# Antibody variants against a discoidin domain-containing protein

The target was a discoidin domain-containing protein from the Terrabacteria group.

Target sequence (residues cited without a prefix): MPYSTATGGTTGTCGTSNLAQGRPASASSTENSGTPAGAAFDGNTGTRWASAWSDPQWLQVDLGVSRKICRVTLQWEAAYGKAFRLEASDDMNTWTPLYSTTTGTGGTQTLNVSGTGRYVRMTGTTRGTGYGYSLFEVQVYGTP

Starting Fv (heavy chain H:, light chain L:, each numbered sequentially): VH: QITLKESGPTLVKPTQTLTLTCTFSGFSDPLSDSHVSWIRQPPGKALEWLASIGPDDWKTYNPSLKSRLTVTKDTSKNQVVLTMTNMDPVDTATYYCARLTMDRQYYWGQGTLVTVSS VL: DIQMTQSPSSLSTSVGDRVTITCRASQDIRFSLAWYQQKPGKAPKLLIYDASLLQSGVASRFSGSGSGTDFTFTISSLQPEDVATYFCQQDFLFRETFGQGTKLEIK

Predicted starting complex, target first:
């Protein structure tokens, strides 16, 4: 659309560009050197981040600038989070909630959310298996 | 230098309880950080997973055998123990323990044959 | 429970030949598939994990591919020491199921 404000305050369609792809990432831990945090953001569903086999664990991406965030897609590996939250922050000190669950079942989750931040973090609090947390991809979508 | 050794009885009578111990040595990682599985193989047949125990005593059991199985871990002794109740001649098999470390190395013991007969 | 259908059940071929073994899962297991080699009287040896990743110390002539329900194991050039039974194994949701095996022999 050439001009979104023509509809008088209607929120635009959530963007289709993954804001997190190729962005710097960090995590609480990695299972080994083959499963780094960046593998969840490289656009390659054949690579994954995996944590140490304990709770809690987190995975974080730096979007570079503060963004309005409207959708997060999680592609879990078999080691999923049963209980986890998504949060956004501009300073990594104050975190605004985007999503939480205690009944996660893994797989591919597309989550409609509303929040603003430069950093997006998934924090797993109860793992769903005897392993840790593992994500093939985490995709973040927002409005320009 | 890395070893896994299964130990316990090699002959068990029907209805008795089997207790097998896997003892680990030579690993650089602590047992508390590993996932350990018990797997059996009847003579000439496929492998069958029995039970696994992971960090923080996270346990999983083969659903068809769950009522008969207990797995425990004693990190101070570097041991994992499997108990299987109500043994039957169809349970005759080689029993293996296997340890998966976080660097994705998967170590198997040499196995112990357990024969169940009257 | 997840069933693994492995084929062929046996295979006889010549040194240097390419060997292909397949496994099909009864439901989507993503990449949660491993391949093992077992020689008579020995414990299984893990060759491939996560469908395609070569275990440390395993010869590069062994490879795996596939995802979801259909998986392939390949020996690019059969060697005499590769005579063994080969198994696939899934561990999706951390319940392990093994294929029935493929007995590989040399003509």
């Amino acid at each position: 659309m050439p001009y979104s404000t023509a509809t008088g305050g209607t929120t635009g369609t959530c963007g289709t560009s993954n804001l997190a792809q190729g962005r710097p990432a960090s995590a609480s831990s990695t299972e080994n050197s083959g499963t780094p945090a960046g593998a969840a953001f490289d656009g390659n569903t054949g690579t994954r981040w995996a944590s140490a086999w304990s709770d809690p664990q987190w995975l974080q991406v730096d979007l570079g600038v503060s963004r309005k965030i409207c959708r997060v897609t999680l592609q879990w590996e078999a080691a999923y989070g049963k209980a986890f939250r998504l949060e956004a922050s501009d300073d990594m000190n104050t975190w605004t909630p985007l999503y939480s669950t205690t009944t996660g079942t893994g797989g591919t989750q597309t989550l409609n959310v509303s929040g603003t931040g430069r950093y997006v973090r998934m924090t797993g609090t109860t793992r769903g298996t005897g392993y840790g947390y593992s994500l093939f991809e985490v995709q973040v979508y927002g409005t320009p | 230098q890395i070893t896994l050794k299964e130990s316990g009885p090699t002959l068990v009578k029907p209805t008795q309880t089997l207790t097998l111990t896997c003892t680990f040595s030579g690993f650089s990682d602590p047992l508390s950080d590993s996932h350990v599985s018990w797997i059996r193989q009847p003579p000439g047949k496929a492998l069958e997973w029995l039970a696994s125990i992971g960090p923080d005593d996270w346990k999983t059991y083969n659903p068809s055998l769950k009522s008969r199985l207990t797995v425990t871990k004693d990190t101070s002794k570097n041991q994992v123990v499997l108990t299987m109740t109500n043994m039957d001649p169809v349970d005759t098999a080689t029993y293996y323990c296997a340890r998966l470390t976080m660097d994705r190395q998967y170590y198997w013991g040499q196995g112990t044959l357990v024969t169940v007969s009257s | 429970d997840i069933q693994m259908t492995q084929s062929p059940s046996s295979l006889s071929t010549s040194v240097g030949d390419r060997v292909t073994i397949t496994c099909r899962a009864s439901q989507d297991i993503r990449f949660s598939l491993a391949w093992y080699q077992q020689k008579p009287g020995k414990a299984p040896k893990l060759l491939i994990y996560d469908a395609s990743l070569l275990q440390s110390g395993v010869a590069s002539r062994f490879s795996g591919s596939g995802s979801g329900t259909d998986f392939t194991f390949t020996i690019s050039s059969l060697q005499p020491e590769d005579v063994a039974t080969y198994f696939c194994q899934q561990d999706f949701l951390f319940r392990e199921t093994f294929g029935q095996g493929t007995k590989l022999e040399i003509k």

All structures and outcomes described here were computed predictions, and none was tested experimentally.

## Trial 1

Three edits were combined: H:histidine 35 to threonine, H:threonine 101 to glycine and H:methionine 102 to glutamine. H:His35 had hydrogen-bonded to Tyr131, H:Thr101 had grazed Trp53, and H:Met102 had rested against Glu31, Ala52 and Trp53.

Predicted binding fell sharply, and the starting design remained the baseline. The variant could not be placed reliably on the target, so no contacts were available to explain the loss.

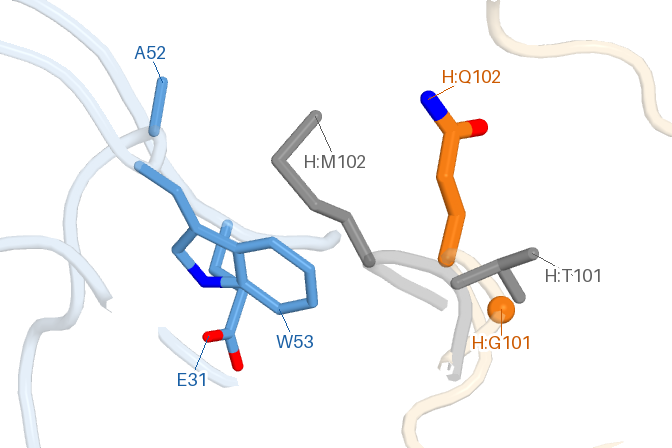
H:methionine 102 to glutamine and H:threonine 101 to glycine, overlaid on the earlier pose, with old side chains gray, new ones orange, and target Glu31, Ala52 and Trp53 blue. Throughout, dashed lines are the polar contacts of just the one model drawn; the text goes by what most predictions agree on, which may be fewer bonds.

## Trial 2

The edit H:arginine 104 to tyrosine removed a positive charge in CDR-H3 that lay near the target's Arg48.

The variant was expected to bind about as well as the baseline and was not retained. The ring met Glu31 and Asn32, while H:Met102 lost contact with both and with Ala52, so gains and losses may have cancelled.

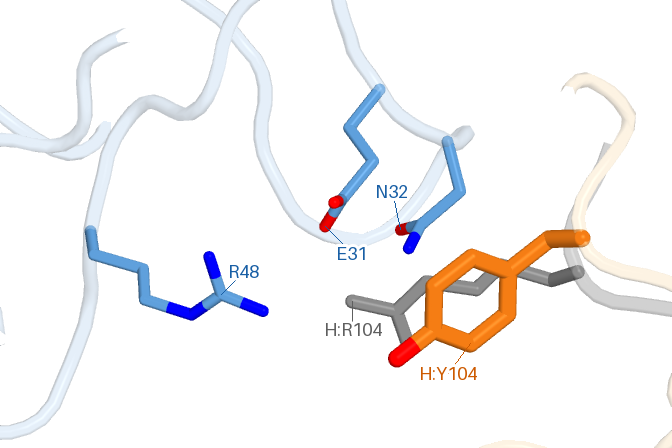
H:arginine 104 to tyrosine near Glu31, Asn32 and Arg48, with the old binder overlaid on the new pose.

## Trial 3

This trial joined H:aspartate 56 to glutamate, H:methionine 102 to arginine and L:glutamate 96 to leucine. H:Asp56 in CDR-H2 had formed a salt bridge with Arg127, H:Met102 had covered Glu31, Ala52 and Trp53, and L:Glu96 had lacked a stable target contact.

Together the edits raised modelled affinity and became the baseline. The longer H:Glu56 kept the bridge and reached Ser54 and the Asp55 backbone. H:Arg102 preserved the packing and added a hydrogen bond to the Glu31 backbone, while L:Leu96 made no lasting contact. Elsewhere, L:Asp91 gained a hydrogen bond to Tyr131. The added polar contacts probably helped, although no edit was isolated.

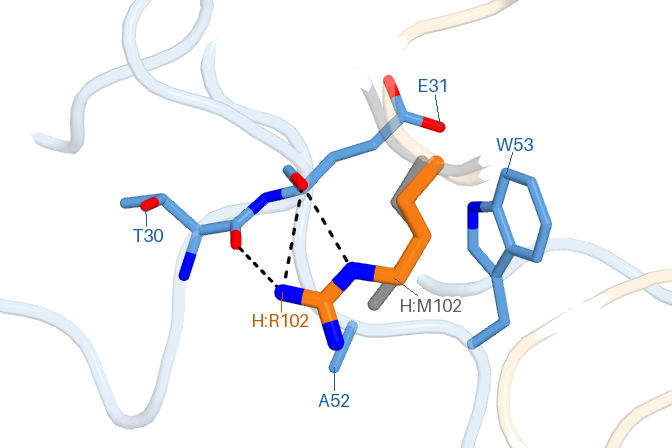
H:methionine 102 to arginine beside target Thr30, Glu31, Ala52 and Trp53.

## Trial 4

The edits were H:glutamate 56 to alanine, H:tryptophan 58 to glutamine and H:aspartate 103 to glutamine. H:Glu56 had paired with Arg127, H:Trp58 had lain along Arg127 to Gly130, and H:Asp103 had brushed Asn32.

Computed binding dropped steeply, and the baseline stood. No dependable pose emerged. Removing a salt bridge and a broad ring from one patch was a plausible cause, but the effects could not be separated.

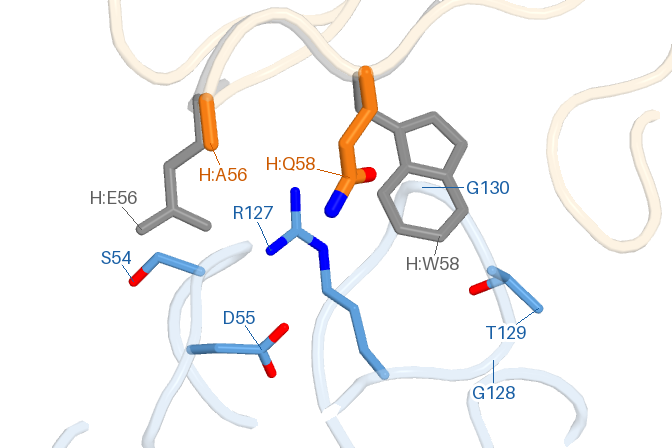
H:tryptophan 58 to glutamine and H:glutamate 56 to alanine, overlaid on the earlier pose near Ser54, Asp55 and Arg127 to Gly130.

## Trial 5

In CDR-L1, L:arginine 30 to threonine replaced a side chain that only skimmed Trp76, Ala78 and Gly107 in the baseline.

This variant was predicted to bind more strongly and was carried forward. L:Thr30 settled against Phe136, although H:His35 lost contacts with Trp53 and Gly130. A short, branched residue may have suited this spot better than a flexible, loosely engaged arginine.

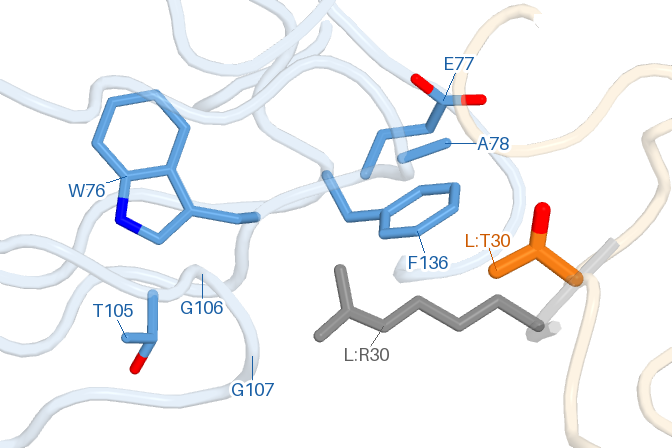
L:arginine 30 to threonine among Trp76, Glu77, Ala78, Gly107 and Phe136.

## Trial 6

H:tryptophan 58 to histidine was tested with L:threonine 30 to arginine and L:phenylalanine 94 to leucine. The tryptophan had spanned Arg127 to Gly130, the threonine had touched Phe136, and the phenylalanine had covered Gly130 and Tyr131.

The combination lowered predicted affinity and was discarded. H:His58 reached only Gly130. Both new light-chain residues kept their predecessors' partners, but L:Phe31 lost Phe136. The smaller ring at H:58 and the reversal of trial 5 may both have contributed.

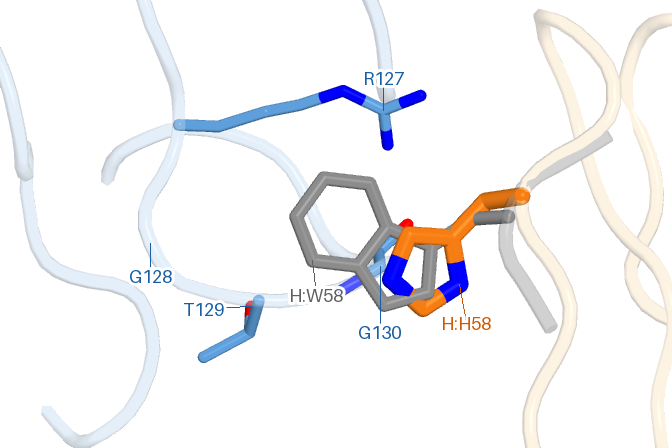
H:tryptophan 58 to histidine alongside Arg127, Gly128, Thr129 and Gly130.

## Trial 7

H:glutamate 56 to aspartate shortened the acid that touched Ser54 and bridged to Arg127.

Modelled binding declined, so glutamate stayed. Aspartate kept the salt bridge but lost Ser54, suggesting that the extra methylene gave useful reach even though it brought the charge near the target's Asp55.

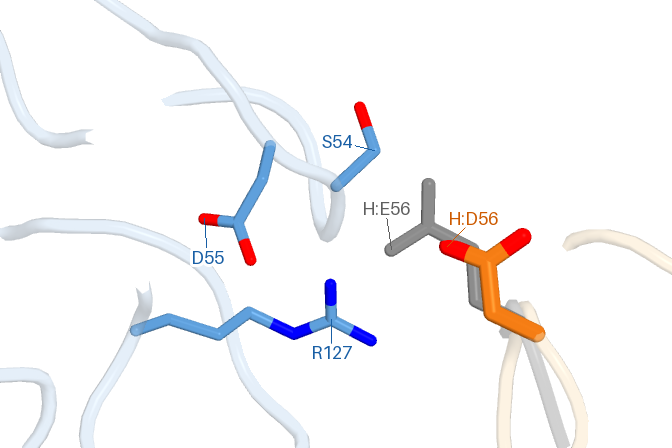
H:glutamate 56 to aspartate with Ser54, Asp55 and Arg127.

## Trial 8

The light chain received L:threonine 30 to tyrosine, L:leucine 93 to aspartate and L:phenylalanine 94 to proline. L:Thr30 had contacted Phe136. In CDR-L3, L:Leu93 had lain against Ala78, Tyr80 and Thr129, and L:Phe94 against Gly130 and Tyr131.

The variant was expected to bind more weakly than the baseline and was set aside. L:Tyr30 still met Phe136, but L:Asp93 had no stable partner, L:Pro94 kept only Tyr131, and L:Asp91 lost its hydrogen bonds to that tyrosine. A loosened CDR-L3 was a likely explanation.

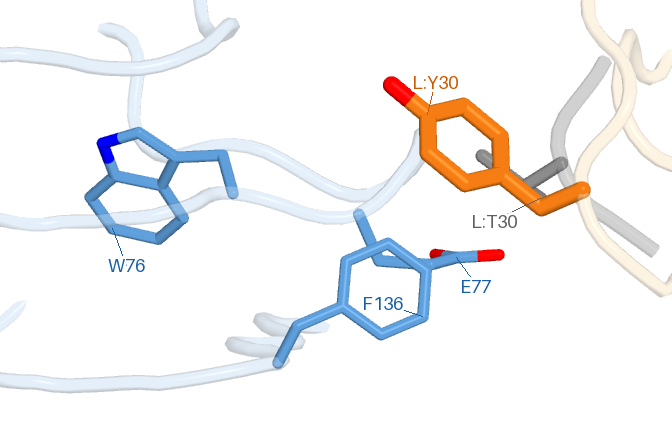
L:threonine 30 to tyrosine near Trp76, Glu77 and Phe136.

## Trial 9

H:threonine 101 to tryptophan enlarged a CDR-H3 residue that had made only marginal contact with Trp53.

The edit greatly reduced computed affinity and was not kept. Without a reliable pose, contacts offered no explanation. The bulky indole may have crowded the interface or distorted the loop.

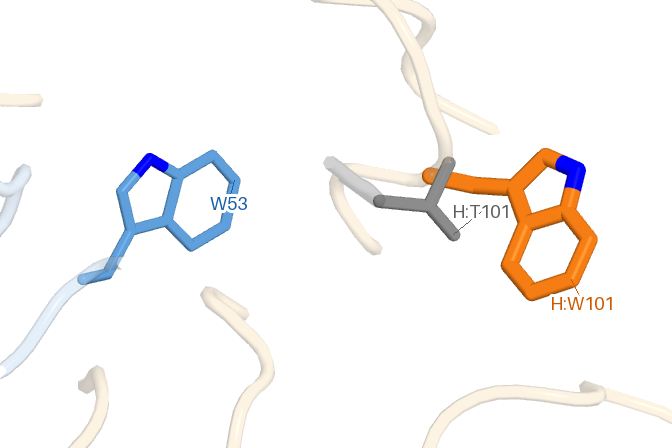
H:threonine 101 to tryptophan, overlaid on the earlier pose beside Trp53.

## Trial 10

This trial combined H:arginine 102 to tyrosine, L:aspartate 91 to lysine and L:phenylalanine 94 to glycine. H:Arg102 had engaged Glu31, Asn32, Ala52 and Trp53, L:Asp91 had hydrogen-bonded to Tyr131, and L:Phe94 had covered Gly130 and Tyr131.

Predicted binding went down, leaving the baseline unchanged. H:Tyr102 retained the packing and bonded to the backbone of Trp53 instead of Glu31, whereas L:Lys91 and L:Gly94 scarcely reached Tyr131. The light chain's reduced contact with that ring probably contributed.

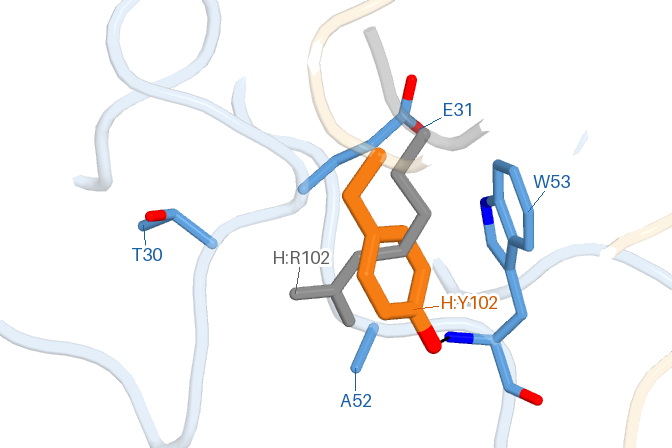
H:arginine 102 to tyrosine beside target Thr30, Glu31, Ala52 and Trp53.

## Trial 11

L:leucine 93 to phenylalanine placed a ring where leucine had met Ala78, Tyr80 and Thr129.

The variant was predicted to bind on a par with the baseline, which was kept. Phenylalanine retained Ala78 and Tyr80 but not Thr129, so either hydrophobic side chain appeared adequate.

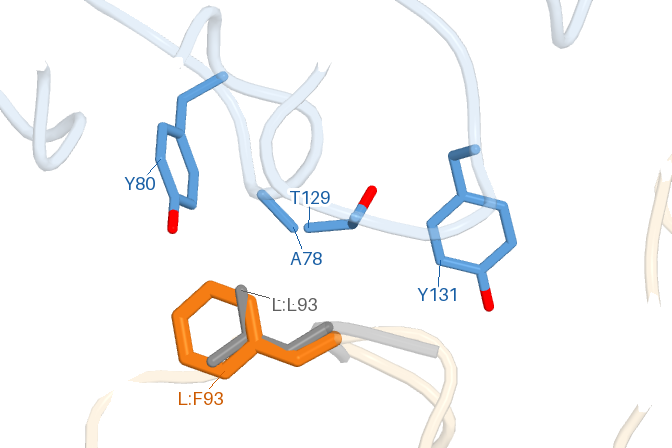
L:leucine 93 to phenylalanine with Ala78, Tyr80, Thr129 and Tyr131.

## Trial 12

H:arginine 104 to tryptophan exchanged the positive charge near Arg48 for a large aromatic group.

The edit lowered modelled affinity and was dropped. Tryptophan hydrogen-bonded to Glu31 and pressed against Trp53 and Tyr131, but L:Phe31 lost Phe136 and L:Asp91 lost a hydrogen bond to Tyr131. Since tyrosine had been tolerated, the larger ring may have made its contacts at the light chain's expense.

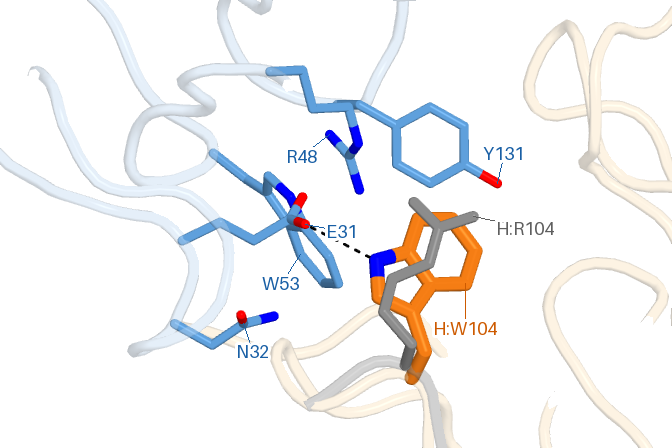
H:arginine 104 to tryptophan among Glu31, Asn32, Arg48, Trp53 and Tyr131.

## Trial 13

H:arginine 102 to serine shortened the side chain lying across Glu31, Ala52 and Trp53.

Computed binding weakened, and arginine was retained. Serine preserved the hydrogen bonds to Glu31 and Asn32 but no longer reached Ala52 or Trp53. Arginine's long aliphatic stem therefore seemed to supply useful packing.

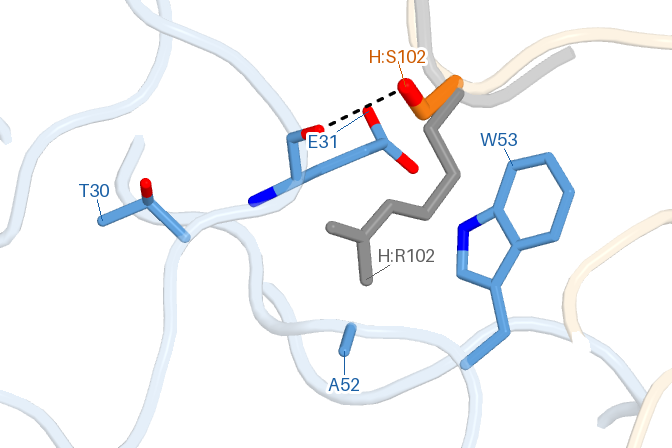
H:arginine 102 to serine near target Thr30, Glu31, Ala52 and Trp53.

## Trial 14

H:glutamate 56 to alanine, now tested alone, removed the acid that contacted Ser54 and paired with Arg127.

The variant was expected to bind far more weakly than the baseline and was rejected. Alanine only grazed Arg127. Because aspartate had kept the salt bridge and cost less, the charge pair appeared to be the main contribution here. This edit alone might have accounted for trial 4.

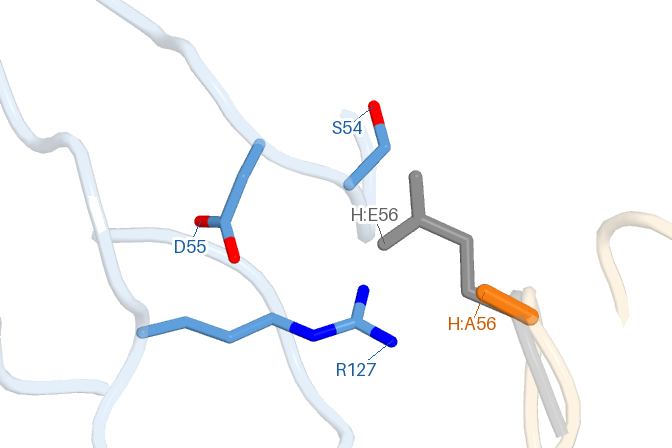
H:glutamate 56 to alanine with Ser54, Asp55 and Arg127.

## Trial 15

L:serine 32 to arginine lengthened a CDR-L1 residue that had lightly touched Glu77.

The edit raised predicted affinity and entered the baseline. L:Arg32 formed a salt bridge with Glu77 and lay against Ala78 and Tyr131, while L:Phe31 gained Glu77 and H:His35 regained Trp53. These contacts apparently outweighed any repulsion from nearby Arg48.

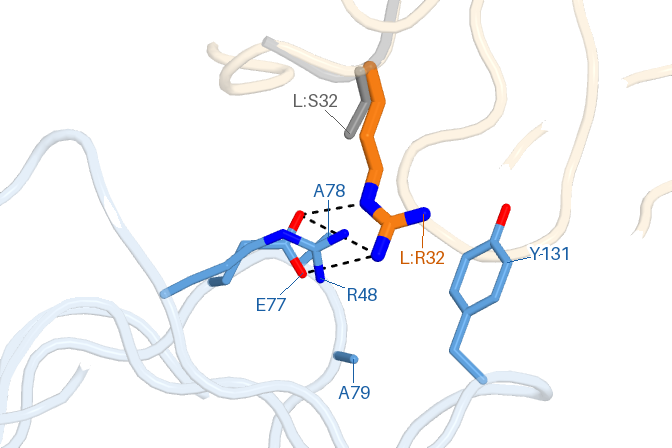
L:serine 32 to arginine among Arg48, Glu77, Ala78, Ala79 and Tyr131.

## The final design and the target's preferences

The trial 15 variant ranked highest, with predicted binding far better than that of the start. It carried H:Glu56, H:Arg102 and L:Leu96 from trial 3, L:Thr30 from trial 5, and L:Arg32.

Final sequence: VH: QITLKESGPTLVKPTQTLTLTCTFSGFSDPLSDSHVSWIRQPPGKALEWLASIGPEDWKTYNPSLKSRLTVTKDTSKNQVVLTMTNMDPVDTATYYCARLTRDRQYYWGQGTLVTVSS VL: DIQMTQSPSSLSTSVGDRVTITCRASQDITFRLAWYQQKPGKAPKLLIYDASLLQSGVASRFSGSGSGTDFTFTISSLQPEDVATYFCQQDFLFRLTFGQGTKLEIK

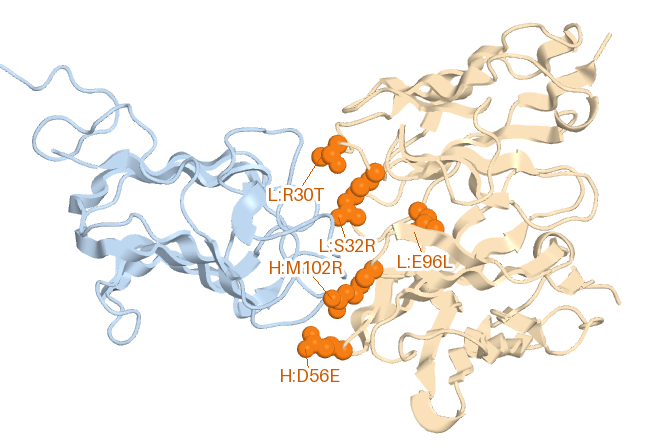
The final complex, with the target pale blue, the binder pale orange and side chains that differ from the start as orange spheres.

On the heavy chain, the predictions favored an acid at H:56 to pair with Arg127, preferably glutamate, and a long side chain such as arginine at H:102 to span Glu31, Ala52 and Trp53. On the light chain, they favored arginine at L:32 opposite Glu77, and threonine over arginine at L:30 beside Phe136. Leucine and phenylalanine served about equally at L:93. Combined edits gave less direct support for H:Trp58 along Arg127 to Gly130, and for hydrogen-bonding L:Asp91 and aromatic L:Phe94 at Tyr131.

The predictions disfavored removing the acid at H:56, shortening H:102 to serine, and placing tryptophan at H:101 or H:104. Added bulk at H:104 brought no predicted gain when its new contacts came with losses elsewhere in the interface.